# Designing a three-helix minibinder against prefoldin subunit 1

The target is prefoldin subunit 1 from *Micromonas*.

Target sequence: MAASEESDAMKQFKELQSKYIETTQRNKRLKDIVLKSKQDIHRAALTGTELSNLPEDIPCYEPVGRSFIREPVATIMSKLQDTVKKAGEEIEKAEGQSVHLQKVLNETETNIRELLAANPGLQEELMKNGYVQ

Starting binder: MLEQALERAEELLDYLEKNGGDSEDNKEKIEIARENVEAAKEALESADEGDEDAAIEIMIRLIIANYALNEVADDQ

Predicted complex (target, then binder):
Amino acid sequence: MAASEESDAMKQFKELQSKYIETTQRNKRLKDIVLKSKQDIHRAALTGTELSNLPEDIPCYEPVGRSFIREPVATIMSKLQDTVKKAGEEIEKAEGQSVHLQKVLNETETNIRELLAANPGLQEELMKNGYVQ
Amino acid sequence: MLEQALERAEELLDYLEKNGGDSEDNKEKIEIARENVEAAKEALESADEGDEDAAIEIMIRLIIANYALNEVADDQ
């Protein structure tokens, strides 16, 4: 069974590879959160601008499921402000996590590069197992 | 030989881009693979003969890409 047994370098490589992919996926999802949150802020700003131009007593309606509820303009403006605040907080959190994940990605890539450089047999093993064919 | 491995990875990438399903996880993995295939191609274009650093770069990019693509293929 010696021909089928993985080297320690190959096991370590697979661990680093899995970490790289997983961390990259997490970082992409955080960037999507930032994009969606920025879109929420943009939409809220447009809506707030339109409402600020309306008379205070104009009836406004807000969706609740498939229906609408009449709301004072001031209440709708307050909800828009809450939306902007929460989206901003989410952006700050996601960007901080993304900075950290980028550092982890850089470290993981460096570890992969060093592992390959230190283990010439690993390159041959990777070719044999179809990772570089 | 790295050129042949790059061609195979790009063929698998092209196939899975069309046939890899609608899973968001698989779409993310395909995108990761594309980024790394393109990085490998750029490293190959910039390499002179005997450039060991470029060969290592190409190897790393191909391995990342193939790992991601194999996960998508196994999910099918």

Everything reported here, structures and binding effects alike, is computed from predicted complexes and their interfaces, not measured.

## 1. E28R + E71T

Both substitutions replace a binder glutamate. Glu28, on helix 2, hydrogen-bonds to target Gln25 and both packs against and salt-bridges target Arg29. Glu71, on helix 3, has no lasting contact with the target.

The variant is a poorer predicted binder, so the starting design remains the reference. Neither new residue can be placed reliably against the target. A likely contributor is charge: Arg28 would face target Arg29, positive against positive. The pairing leaves E71T's share unknown.

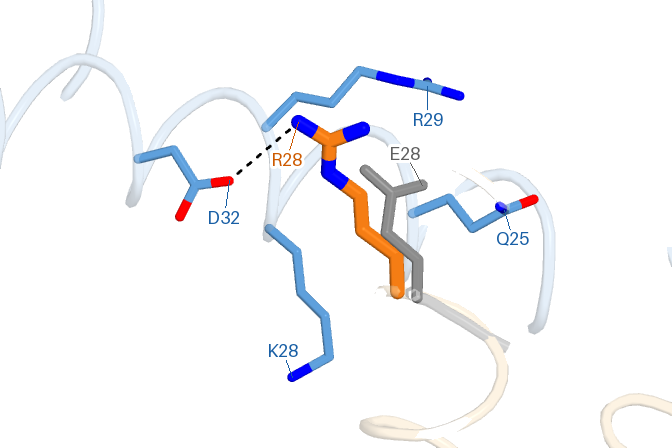
Close-up of E28R with target Gln25, Lys28, Arg29 and Asp32; the old side chain is gray, the new one orange and the target's residues blue. Only one of the repeated predictions is pictured each time, with dashes for its possible hydrogen bonds; a bond that most other predictions lack is treated as absent in the text.

## 2. I64L + Y67Q

Both positions are on helix 3. Ile64 packs against target Tyr20, while Tyr67 lies against target Gln17 and Ile21.

Predicted affinity increases, and both substitutions are carried into the new reference. Leu64 now reaches Gln17 as well as Tyr20, and Gln67 keeps both of its predecessor's contacts. Elsewhere, binder Asn36 gains a hydrogen bond to Tyr20 and Met59 meets target Met127, though Glu31 loses its packing on Lys28. Leucine keeps position 64 greasy, which probably suits Tyr20, but the two effects cannot be separated.

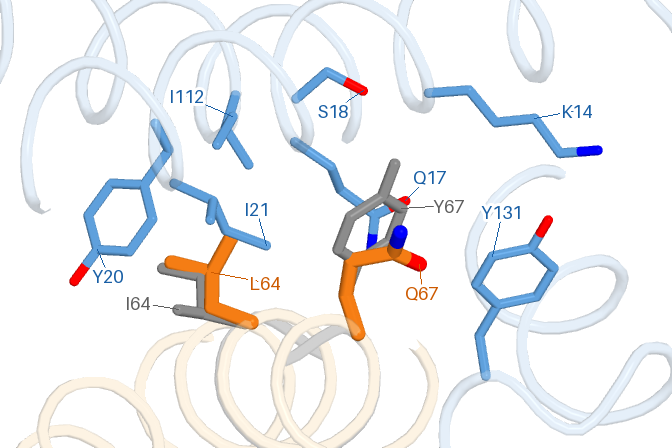
Close-up of I64L and Y67Q with target residues including Gln17, Tyr20 and Ile21.

## 3. E35T + E71D

Glu35, on helix 2, forms a salt bridge with target Lys28. Glu71, on helix 3, only grazes target Ile21.

This pair is predicted to impair binding, and the reference stands. Thr35 makes no lasting contact, and Asp71 grazes Ile21 just as glutamate did. Binder Ile32 shifts its packing from Lys28 to Ile21, and Met59 loses Met127. The plainest inference is that uncharged threonine cannot replace the salt bridge to Lys28, although E71D may also contribute.

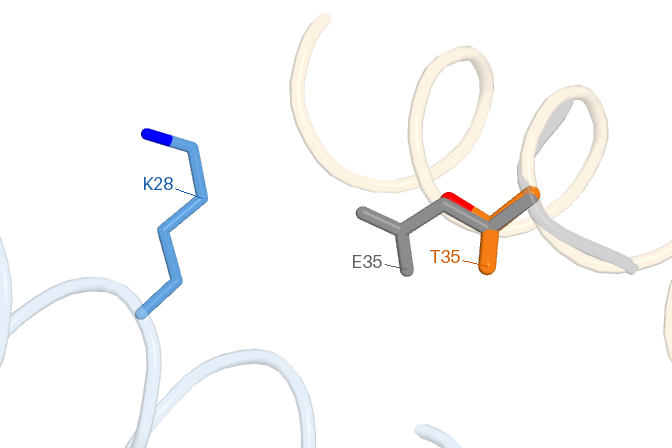
Close-up of E35T with target Lys28.

## 4. D25L + N36I

Two polar residues on helix 2 become hydrophobic. Asp25 hydrogen-bonds to target Gln25 and salt-bridges target Arg29; Asn36 hydrogen-bonds to target Tyr20.

The result is a large predicted loss, and neither substitution is kept. The model gives no trustworthy placement for either new side chain. Leucine cannot pair with Arg29's charge, nor can isoleucine's side chain hydrogen-bond to Tyr20, so both changes may hurt.

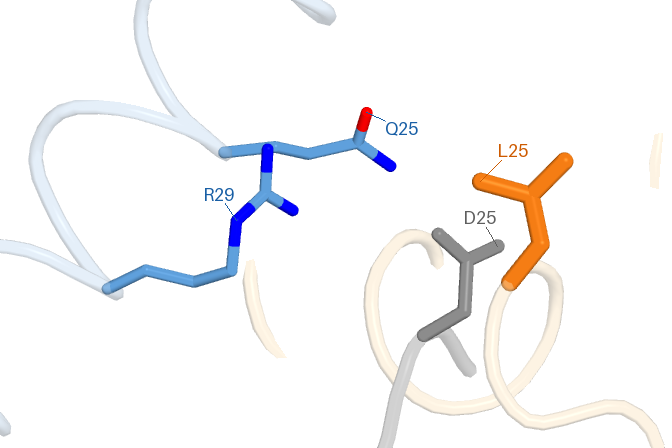
Close-up of D25L with target Gln25 and Arg29.

## 5. R8Q + N66P

Arg8, on helix 1, packs against target Gln133. Asn66, within helix 3, uses its side chain to hydrogen-bond to the backbone of target Tyr131.

Predicted affinity decreases sharply, and the reference is unchanged. The new contacts cannot be read with confidence. Proline is a poor fit inside a helix and also lacks asparagine's polar side chain, making N66P a plausible source of trouble, but R8Q was not tested apart from it.

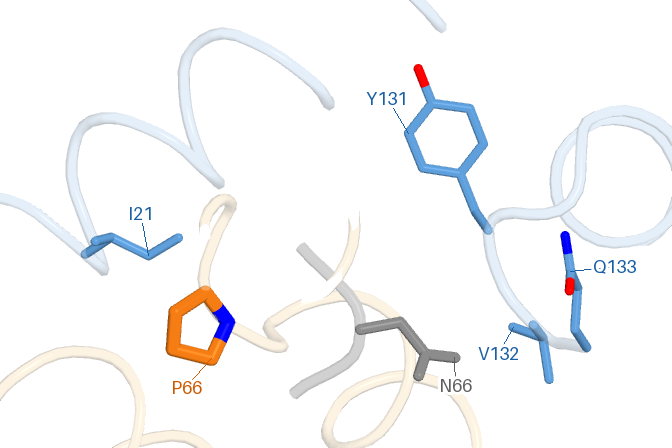
Close-up of N66P, laid onto the earlier design's pose, with target Ile21, Tyr131, Val132 and Gln133.

## 6. M1L + D25E

Met1, in the loop before helix 1, packs against target Met127. Asp25, on helix 2, has the same Gln25 hydrogen bond and Arg29 salt bridge as before. Leucine preserves the hydrophobic character of the first position, and glutamate preserves the negative charge of the second.

Even so, this variant is a far poorer predicted binder, and the reference holds. Neither new residue has a dependable modelled position. The contacts do not explain so large an effect from two conservative changes, nor show which matters more.

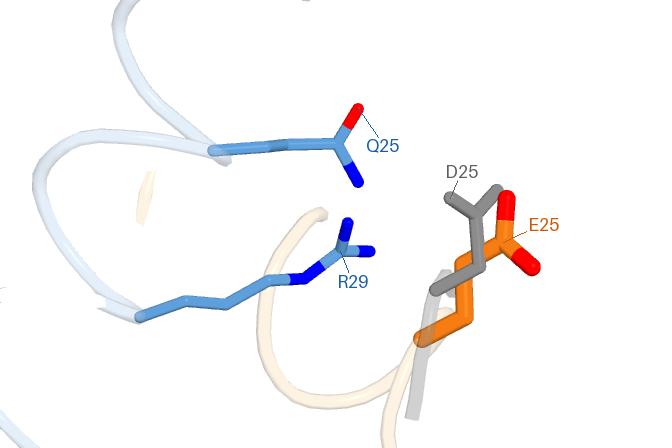
Close-up of D25E with target Gln25 and Arg29.

## 7. Q67K

This single substitution returns to helix 3, where Gln67 packs against target Gln17 and Ile21.

It is predicted to improve binding, and Lys67 joins the reference. The lysine keeps Gln17 but gives up Ile21, which binder Ile32 now contacts instead. A long, charged side chain may suit the polar Gln17, though that contact existed already and does not fully account for the gain. With nothing else changed, the benefit belongs to Q67K.

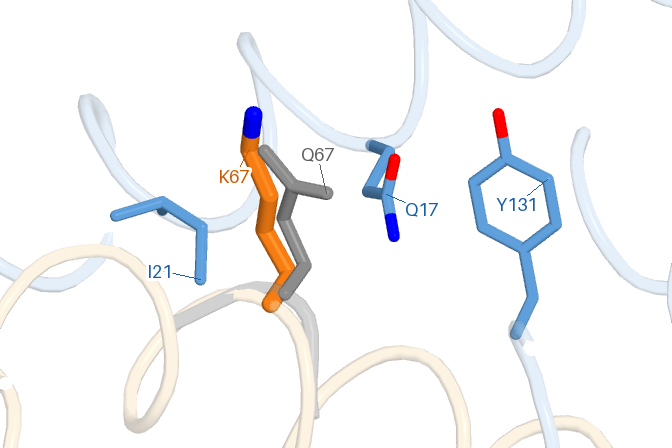
Close-up of Q67K with target Gln17, Ile21 and Tyr131.

## 8. R61L + L64F

Both residues are on helix 3. Arg61 salt-bridges target Glu109 while sitting near the like-charged Arg113. Leu64 packs against target Gln17 and Tyr20.

A large predicted loss follows, and the reference is retained. No reliable contacts emerge for Leu61 or Phe64. Leucine cannot maintain the charge pairing with Glu109, a probable cost; whether the bulkier phenylalanine adds to it is unresolved.

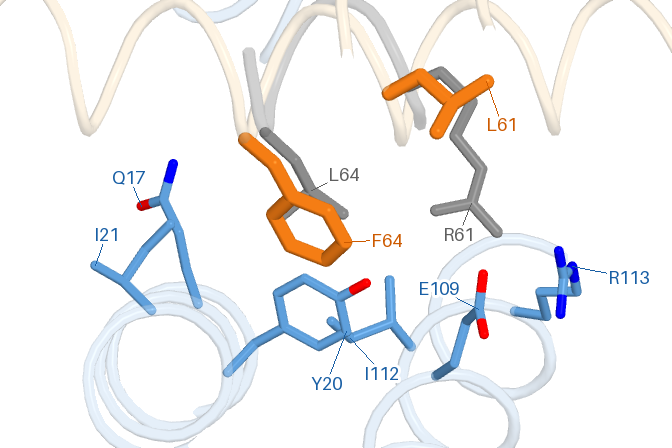
Close-up of R61L and L64F with target residues including Gln17, Tyr20, Glu109 and Arg113.

## 9. I32T + R61N

Ile32, on helix 2, packs against target Ile21, Thr24 and Lys28. Arg61, on helix 3, has the Glu109 salt bridge just described.

The pair is expected to hurt binding badly, so both original residues stay. Neither replacement is confidently placed. Threonine offers less hydrophobic surface than isoleucine, and asparagine carries no charge to meet Glu109; either loss could contribute.

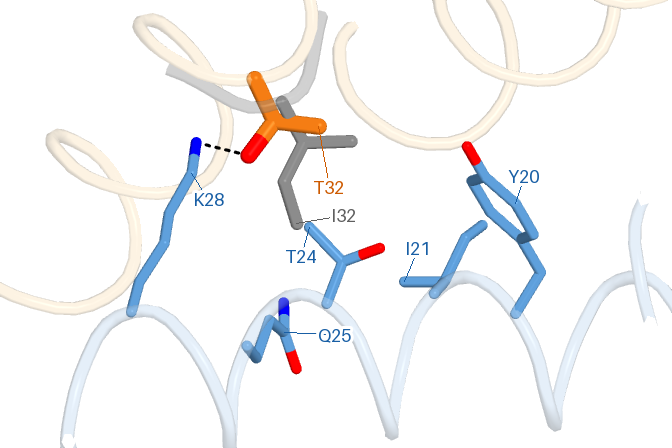
Close-up of I32T with target Tyr20, Ile21, Thr24, Gln25 and Lys28.

## 10. I63G + N66A

Two helix 3 side chains are cut back. Ile63 packs against target Phe13, Leu126, Tyr131 and Val132, and its backbone hydrogen-bonds to Gln17. Asn66's side chain hydrogen-bonds to the backbone of Tyr131.

The variant is a better predicted binder, and both substitutions enter the reference. Gly63 retains only the backbone hydrogen bond, while Ala66 packs against Tyr131. Binder Ile56 gains target Ala117 and Lys67 gains Ser18, but Ile32 loses Ile21 and Asn36 loses its hydrogen bond to Tyr20. These mixed changes do not explain the improvement, and the pair does not reveal which substitution drives it.

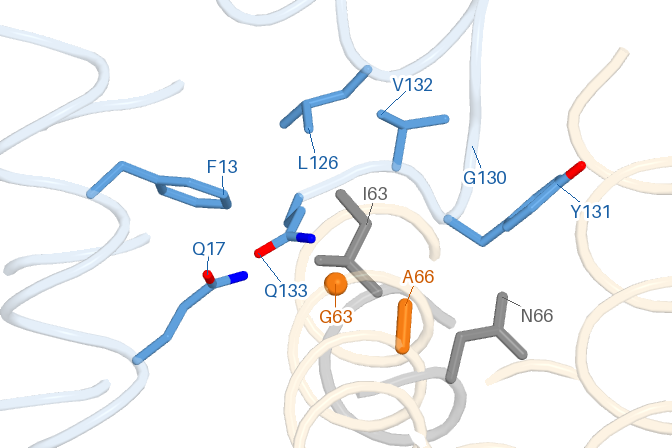
Close-up of I63G and N66A with target residues including Phe13, Gln17, Leu126 and Tyr131.

## 11. I32N

Here Ile32, on helix 2, changes alone. In the current reference it packs against target Thr24 and Lys28.

Predicted binding drops steeply, and Ile32 is kept. Asn32 has no trustworthy modelled contacts. The likely reason is the loss of hydrophobic surface to a polar side chain, and this time the effect can be assigned to position 32 itself.

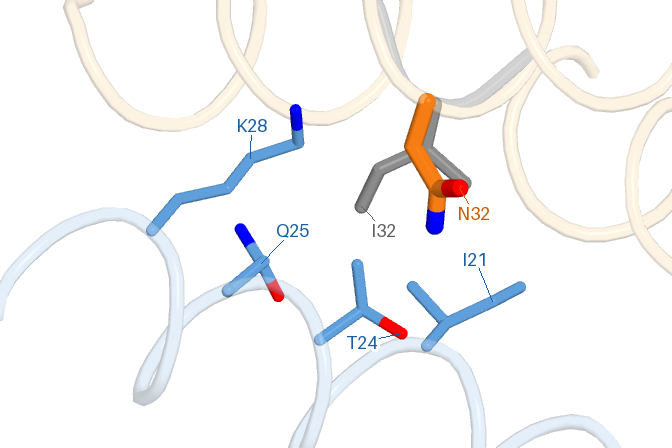
Close-up of I32N, laid onto the earlier design's pose, with target Ile21, Thr24, Gln25 and Lys28.

## 12. E71Y

Glu71, near the end of helix 3, makes only marginal contact with target Ser18.

The substitution leaves predicted affinity about the same, so the reference keeps Glu71. Tyr71 does form a hydrogen bond to Ser18 and packs against Ile21, as its polar, aromatic side chain allows. Why these added contacts bring no predicted gain is not evident.

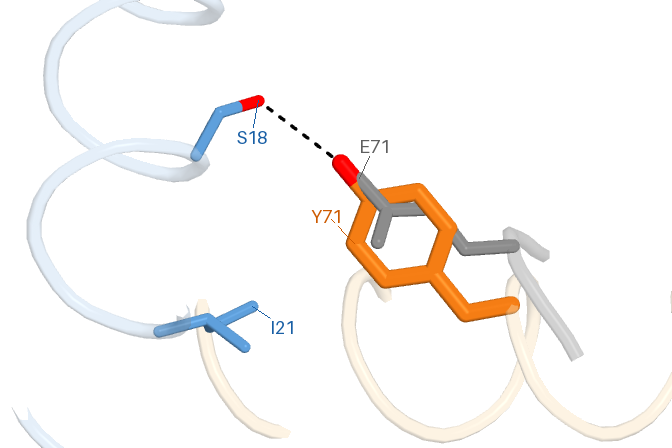
Close-up of E71Y with target Ser18 and Ile21.

## 13. E28T + L64K

Glu28, on helix 2, bonds to target Gln25 and Arg29. Leu64, on helix 3, packs against target Gln17 and Tyr20.

Together the substitutions produce a large predicted loss, and the reference is untouched. Neither new side chain settles into a dependable position. Threonine cannot supply the negative charge that meets Arg29, and lysine puts a charge where a hydrophobic residue had packed; both are plausible costs, but they are not isolated.

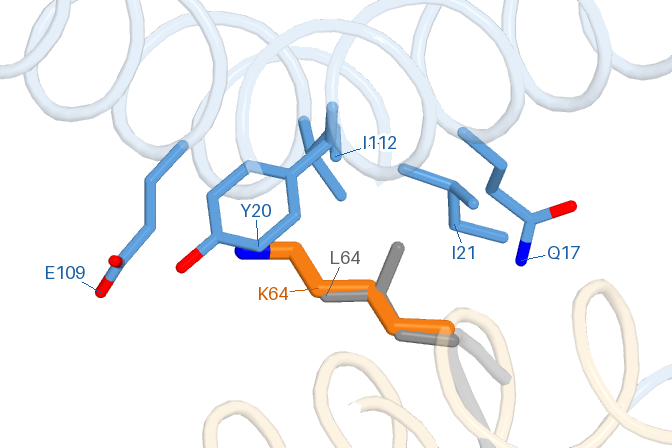
Close-up of L64K, laid onto the earlier design's pose, with target Gln17, Tyr20, Ile21, Glu109 and Ile112.

## 14. E42K + E45D

Both glutamates are on helix 2, and neither has a lasting contact with the target. E42K reverses a charge; E45D preserves one.

Predicted binding is essentially unchanged, and the reference stays as it was. Lys42 and Asp45 also lack lasting target contacts, which probably explains the small effect.

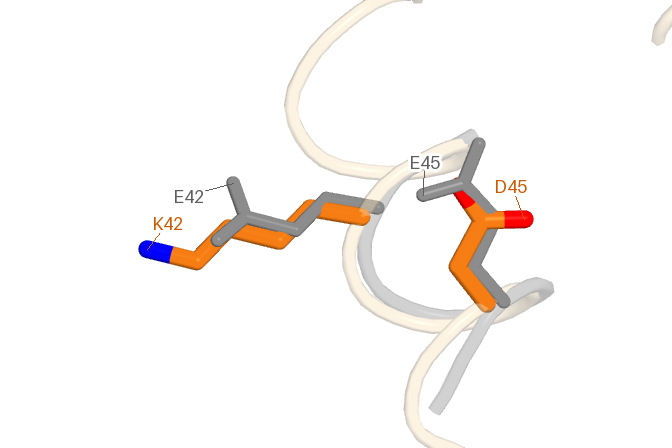
Close-up of E42K and E45D, with no target residue close enough to be drawn.

## 15. D25N + K29E

Both residues are on helix 2. Asp25 holds its hydrogen bond to target Gln25 and salt bridge with Arg29, and Lys29 packs against the same Gln25.

This variant is predicted to bind far less well, so neither substitution is adopted. Asn25 has no lasting contact, and Glu29 only brushes Gln25. Binder Glu28 also loses its hydrogen bond to Gln25 and its packing on Arg29. New contacts from Leu2, Ile32 and Ala66 evidently do not compensate. Neutral asparagine cannot form Asp25's salt bridge, a likely part of the loss.

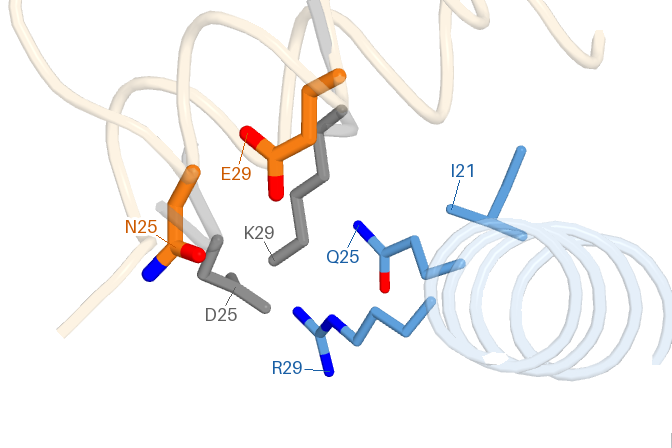
Close-up of D25N and K29E with target Ile21, Gln25 and Arg29.

## 16. R8K + E57D

Arg8, on helix 1, no longer has a lasting target contact in the reference. Glu57, on helix 3, salt-bridges target Arg113 but lies near the like-charged Glu109.

Predicted affinity holds steady, and the reference is not replaced. Lys8 remains without a lasting contact, while Asp57 keeps the Arg113 salt bridge. Both substitutions conserve charge, which plausibly explains the neutral result.

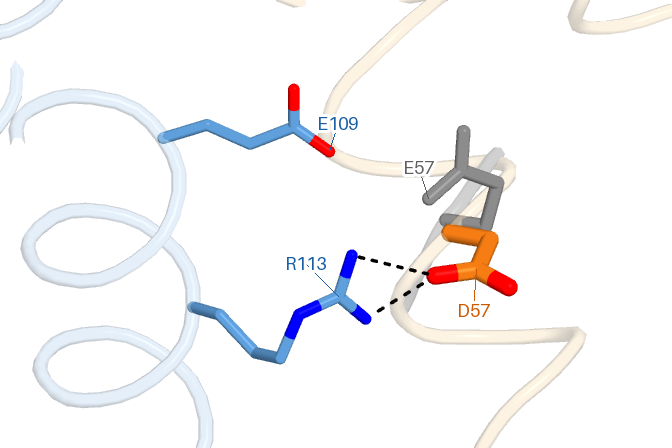
Close-up of E57D with target Glu109 and Arg113.

## The best design overall

The best predicted binder is the variant from I63G + N66A. Relative to the start, it carries I63G, I64L, N66A and Y67K, and its predicted improvement is large.

Final binder: MLEQALERAEELLDYLEKNGGDSEDNKEKIEIARENVEAAKEALESADEGDEDAAIEIMIRLGLAAKALNEVADDQ

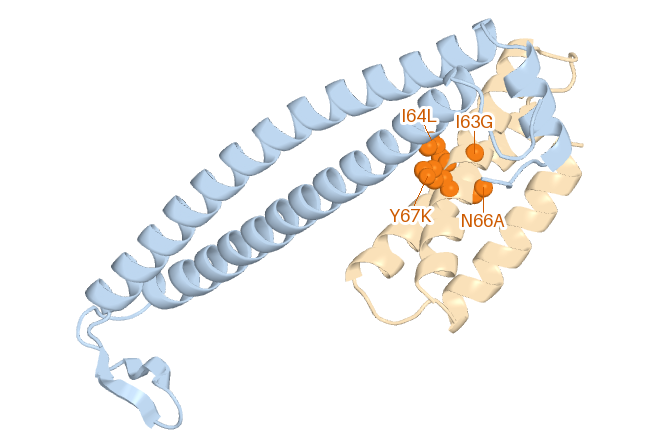
The whole final complex, with the target pale blue, the binder pale orange and the side chains that differ from the start shown as orange spheres.

## What this target wants from a binder

The predictions favor an acidic, partly hydrophobic helix 2. Asp25 and Glu28 face target Gln25 and Arg29, while Glu31 and Glu35 pair with Lys28. Every replacement tried at 25, 28 or 35 accompanies a predicted loss, always alongside another substitution. Even glutamate at 25 fares badly in its pair, so negative charge alone may not suffice there. Ile32 has the clearest case: it should stay hydrophobic, since asparagine alone is strongly unfavorable.

On helix 3, the predictions favor leucine at 64, against target Gln17 and Tyr20, and arginine at 61, opposite Glu109, although the evidence at both comes from paired changes. Lysine at 67 is better supported, having improved on glutamine by itself. Glycine at 63 and alanine at 66 help as a pair, whereas proline at 66 is best avoided. An acidic residue at 57 can meet Arg113.

Positions 42 and 45 lie away from the contacts and appear tolerant, and tyrosine at 71 adds contacts without a predicted benefit. The main things to avoid are polar replacements at 32 and the loss of charges that pair with the target. Whether any of these designs binds in reality remains unknown.